The starting design was a 90-residue helical minibinder with no confidently predicted way of sitting on its target, the 6-Cys domain of gametocyte surface protein P45/48 from Plasmodium berghei.

Target sequence: LGYKCDFSTEGIHNLEPDIVERRSVICSINSYFIYDKIKLIIPKQDDPKSKFKLLPENCFAKVYSDIEGKTEIPIEQTGLIEYTLEENDTNQDYSERIIQISPFNNKDIEFYCICDNTEQVISHIDGRSALVHVTVLKY

Starting binder: SNLTREDFEEYAAMTKEELRARAASLGLSDILERFLARVERGEGPPALTLTDADRAEVARRMPGGSARDVDRFELLAKNLVKLLLEEAAQ

Computed backbone of the complex, before any changes:
């Protein structure tokens, strides 16, 4: 099954300053199946004018173990047994970060990344962040 | 877990029709349909599992009735749900 968190060109506007909606955005994914693919689509990271930050910078190779983004761990320390990582930067307009997971883990697994656009400021209103939350249920 | 990679790959390669036919060949179609009805009512995700009662009934109906047999049937049911979800998303 394929899952997507899209904060590329069209998705980034959800993280721009907005006086009406000040809450952070959450992209929550529950992975259940063999070969589940999770795709994070983000702005090009080599654009010097971009204020967007992926945290950790190399998500999903590194992730946070906590919702606040205080503890960074390598993906292999989450307890995942079967996974593959891919970065796809061939598109001109966005970058992709991909993890493919099979649920051979021996416990429920949970990890986080943050798409941080809070340095984007318009009219004294800060941009927002998105929490990328992945849960992999024990089979 | 009583499941192997080969079990996952076997069911992941099957069509909806094949999965239903396999359940029928095992005499478990009613249990499968009960599971699908539970998922349709929003009772399935995030944990797509058979009830304890249905797991016991699967074990009773299958020769040997091993934990592996029950886990394999549950995997069959989950893969049918996967295909139905993929269809609904198209």
């Amino acid at each position: 099954l394929g899952y997507k968190c899209d904060f590329s060109t069209e998705g980034i506007h959800n993280l721009e300053p907005d006086i009406v909606e000040r809450r952070s955005v959450i992209c929550s994914i529950n992975s259940y199946f063999i070969y589940d693919k999770i795709k994070l689509i983000i702005p090009k990271q080599d654009d010097p004018k971009s204020k967007f930050k992926l945290l950790p910078e190399n998500c999903f190779a590194k992730v946070y173990s906590d919702i606040e983004g205080k503890t960074e761990i390598p993906i292999e320390q989450t307890g995942l047994i079967e996974y593959t990582l891919e970065e796809n930067d061939t598109n001109q307009d966005y970058s992709e970060r991909i993890i493919q997971i099979s649920p051979f883990n021996n416990k429920d697994i949970e990890f986080y990344c943050i798409c941080d656009n809070t340095e984007q400021v318009i009219s004294h209103i800060d941009g927002r962040s998105a929490l990328v939350h992945v849960t992999v249920l024990k089979y | 877990s009583n499941l192997t990679r080969e079990d996952f790959e076997e069911y992941a390669a099957m069509t909806k029709e094949e999965l239903r036919a396999r359940a029928a060949s095992l005499g478990l179609s009613d249990i499968l349909e009960r599971f699908l009805a539970r998922v349709e009512r929003g009772e399935g995700p995030p944990a797509l599992t058979l009830t304890d009662a249905d797991r016991a009934e699967v074990a009773r109906r299958m020769p040997g009735g091993s934990a592996r047999d029950v886990d394999r049937f549950e995997l069959l049911a989950k893969n049918l749900v996967k295909l139905l979800l993929e269809e609904a998303a198209q």

All structures and binding effects here came from a computer model, not from experiments. Each variant was built on the best design so far, which I'll call the reference, and compared with it.

S to W at position 1, F to M at 8 and P to L at 46, when placed in the starting design, shifted predicted binding unfavorably. Two mutations lay in loops and the methionine in helix 1. Neither design could be placed reliably on the target, so contacts offered no explanation.

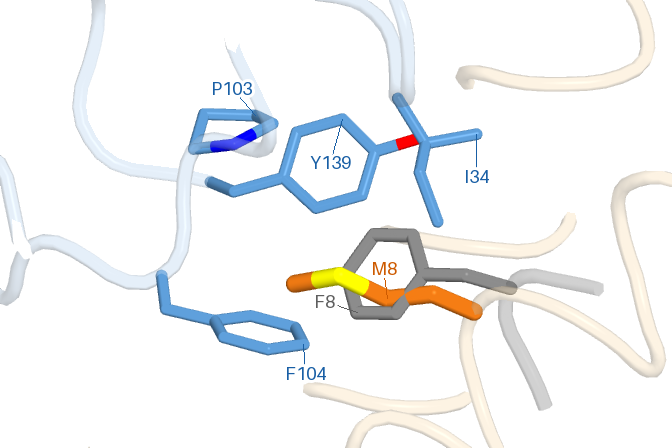
F to M at binder position 8, with the old side chain gray, the new one orange, and target I34, P103, F104 and Y139 blue. Throughout, dashed lines are the polar contacts of just the one model drawn; the text follows the consensus of the predictions, so the two can differ.

K to V at position 78 versus the reference was predicted to be about equivalent. Trading a long, charged side chain in helix 5 for a short, hydrophobic one left the binding mode unresolved, and the mutation was not kept.

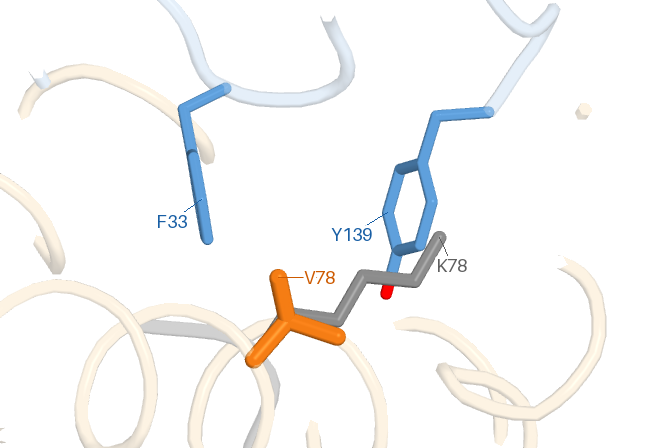
K to V at binder position 78, with target F33 and Y139.

The model said P to F at position 45 left binding roughly unchanged. An aromatic ring in this loop did not settle the binder onto the target, so the starting design remained the reference.

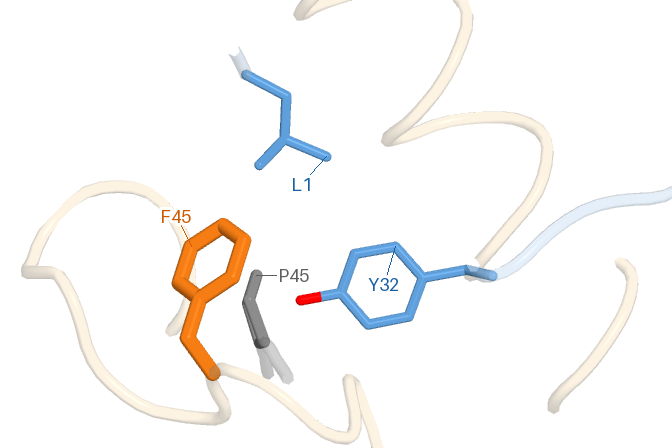
P to F at binder position 45, with target L1 and Y32.

With L to Y at position 48, K to R at 78 and N to Q at 79 in place, predicted binding was stronger, and a credible pose appeared. The binder's loop residue Y48 rested against target Y32 and F33. From helix 5, R78 hydrogen-bonded to the backbone of target Y32 and lay against target Y139, while Q79 only grazed target I34. Tyrosine and arginine both have flat groups that suit aromatic surfaces, though this variant could not divide the credit. All three mutations were carried forward.

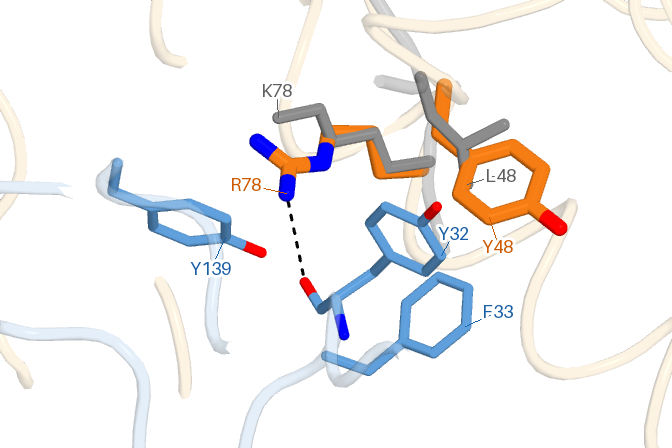
K to R at binder position 78 and L to Y at 48, with target Y32, F33 and Y139.

Following F to Y at position 8, Y to L at 48, R to K at 78 and Q to T at 79, the binder was expected to bind less tightly. In the reference, binder F8 had nestled against target I34, F104 and Y139, but now the whole pose was uncertain. Undoing Y48 and R78 was a plausible cause, although the other mutations could have contributed. The reference stood.

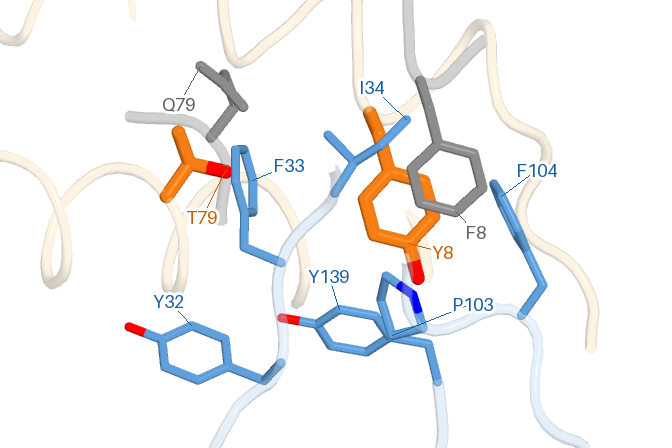
F to Y at binder position 8 and Q to T at 79, with target Y32, F33, I34, P103, F104 and Y139.

F to A at position 8, L to Q at 26 and L to E at 85, added to the reference, left predicted binding about where it was. The small A8 still reached target I34 and met P103 in place of F104 and Y139. Position 26, in helix 2, made no lasting contact either way. Binder L85 had leaned on target F33, whereas E85 only brushed it and target L1. Elsewhere, binder R5 gained target E82, T49 and R78 gained target L137, A47 lost target Y32, and R78 lost target Y139. The gains and losses may have cancelled, and nothing was kept.

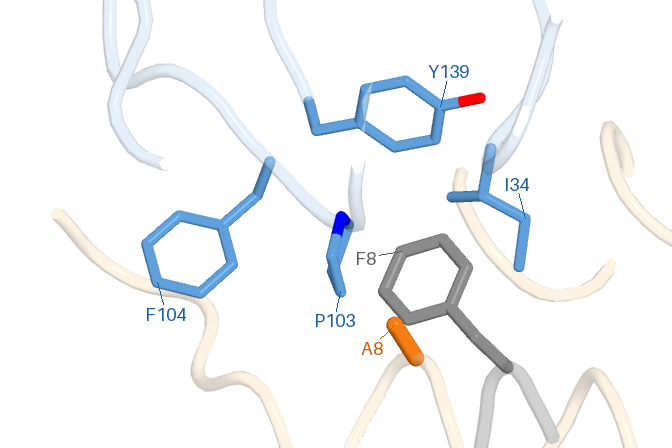
F to A at binder position 8, with target I34, P103, F104 and Y139.

S to N at position 1, F to Y at 8, Y to L at 48 and R to K at 78, set against the reference, came out weaker in the model. Binder S1 had no stable contact to lose. The pose again became uncertain, this time with Q79 retained, suggesting that the glutamine could not hold it alone. The variant was dropped.

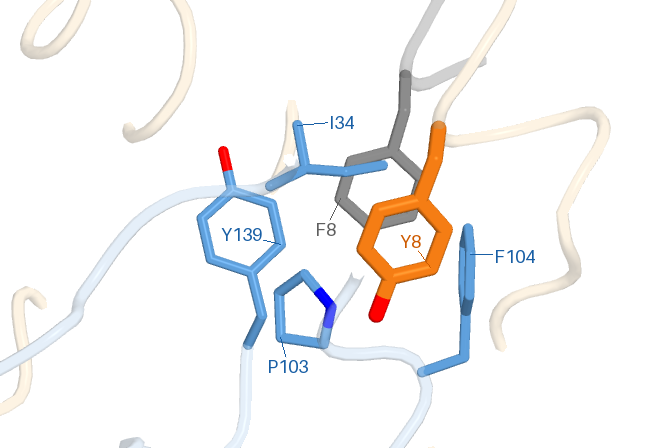
F to Y at binder position 8, with target I34, P103, F104 and Y139.

According to the model, F to A at position 8, E to G at 43, P to A at 46 and E to Q at 74 strengthened the interface. Binder E74 had made no steady contact, but Q74, in helix 5, hydrogen-bonded to the backbone of target Y139. That residue ends the modelled chain, where a neutral amide might suit better than an acid. A8 kept target I34 and F104 while giving up Y139, and loop positions 43 and 46 stayed out of the interface. Binder P45 now met target N30 and Y32, A47 left target Y32, and R78 added a bond to the backbone of target K138. No mutation was isolated, and all four entered the reference.

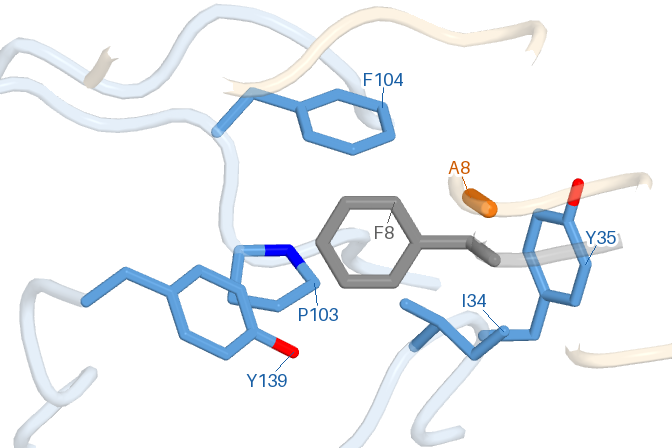
F to A at binder position 8, with target I34, Y35, P103, F104 and Y139.

With S to P at position 1, Y to L at 48 and Q to N at 79 in place, computed binding was weaker. Binder residue 1 moved from target F104 to N105, N106 and Y139. L48 touched target Y32, F33 and L137, and N79 sat more fully on target I34. Despite other new contacts, binder A8 slid from target I34 and F104 to Y35, and P45 lost target N30. Touching new residues apparently did not make up for what was disturbed, and the reference stayed.

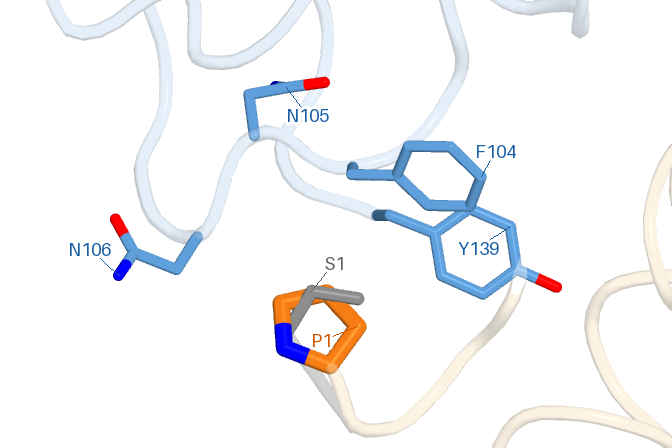
S to P at binder position 1, with target F104, N105, N106 and Y139.

After T to S at position 4, P to S at 45, Y to F at 48 and Q to A at 79, the binder was predicted to hold less tightly. Residue 4 still skimmed target F104, and F48 kept the tyrosine's partners. However, S45 exchanged target N30 and Y32 for a glancing touch on L137, A79 lost target I34, and L75 lost target Y139. New hydrogen bonds from the binder's first two residues did not appear to compensate. The missing hydroxyl at 48 could not be blamed separately, and the set was discarded.

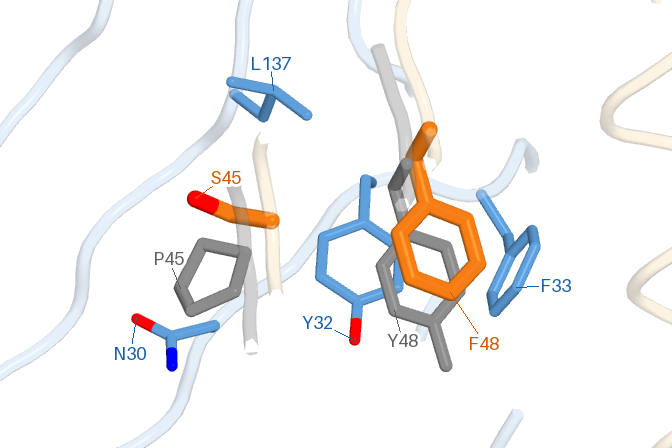
Y to F at binder position 48 and P to S at 45, with target N30, Y32, F33 and L137.

T to S at position 4, A to F at 8 and Y to V at 48, introduced into the reference, moved predicted binding unfavorably. S4 behaved like the threonine, and F8 added target P103 and Y139, but the short V48 kept only target Y32 and lost F33. Binder S1 and E9 gained hydrogen bonds, while P45 lost target N30 and L75 lost target Y139. Either less coverage at 48 or more bulk at 8 could have been responsible, and none of the mutations was kept.

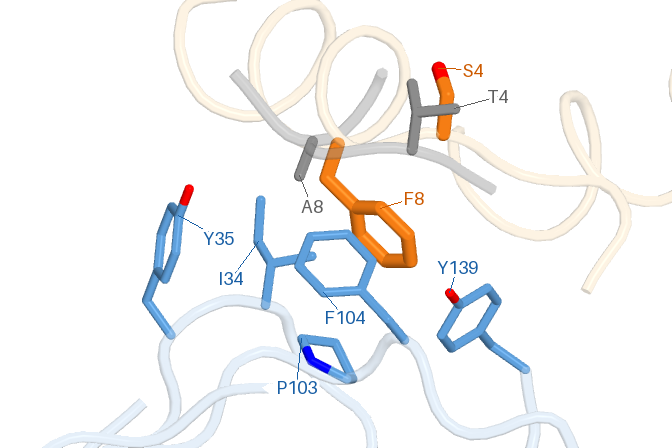
A to F at binder position 8 and T to S at 4, with target I34, Y35, P103, F104 and Y139.

R to K at position 78 alone, versus the reference, was modelled as weaker. Lysine kept the bond to the backbone of target Y32 and the packing on F33 and Y139, but lost the bond to K138 and the contact with L137. Smaller shifts occurred elsewhere. Since the charge was unchanged, arginine's advantage probably lay in its broad guanidinium group, which can bridge separate backbone carbonyls. R78 stayed.

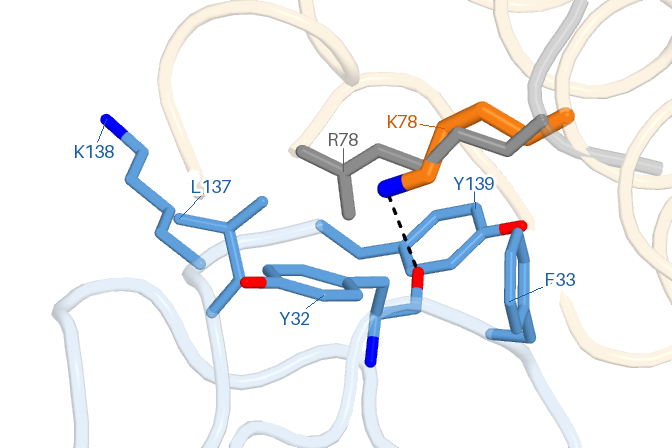
R to K at binder position 78, with target Y32, F33, L137, K138 and Y139.

The model said P to D at position 45 strengthened the interface. Proline had rested on target N30 and Y32. Aspartate gave up N30 but both packed against Y32 and hydrogen-bonded to it, and binder A12 gained target Y35. A short hydrogen-bond acceptor seemed to suit that tyrosine, although freeing the loop from proline may also have helped. This became the reference.

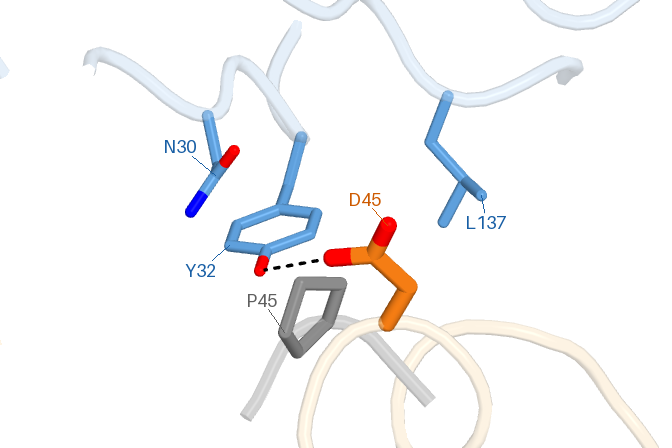
P to D at binder position 45, with target N30, Y32 and L137.

With Y to L at position 48 as the only mutation, predicted binding was far weaker. Leucine still touched target Y32 and F33, while binder L3 lost target F104 and A12 lost target Y35. Those contacts hardly explained so large a drop, but the tyrosine ring may have helped orient the whole binder. Y48 was retained.

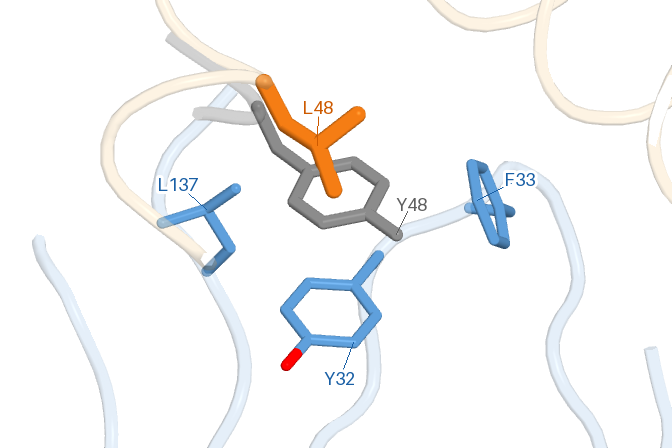
Y to L at binder position 48, with target Y32, F33 and L137.

The best design was therefore the variant that introduced D45, which also carried A8, G43, A46, Y48, Q74, R78 and Q79. Its predicted binding was far better than the starting design's, with moderate confidence in the interface.

Final binder: SNLTREDAEEYAAMTKEELRARAASLGLSDILERFLARVERGGGDAAYTLTDADRAEVARRMPGGSARDVDRFQLLARQLVKLLLEEAAQ

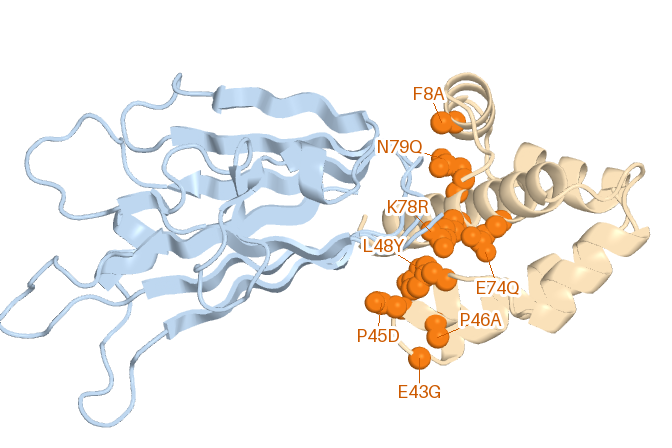
The final complex, with the target pale blue, the binder pale orange, and side chains that differ from the start as orange spheres.

Overall, the predictions favored a binder that covered the target's hydrophobic Y32, F33, I34, F104 and Y139 while hydrogen-bonding to nearby backbone. The clearest preferences, each supported by a single mutation, were tyrosine at binder position 48 against target Y32 and F33, arginine at 78 bridging the backbones of target Y32 and K138, and aspartate at 45 bonding to target Y32. A neutral amide at 74, glutamine at 79 and a small residue at 8 were favored only in combination with other changes.

In the final model, the binder's nonpolar L3, A12, L75, V81 and L85 supplied further packing. Its R5 formed a salt bridge with target E82, and its K82 and E86 bonded to the backbones of target I34 and L1, respectively. The predictions argued most directly against leucine at 48 and lysine at 78, where keeping hydrophobicity or charge was not enough without the side chain's shape.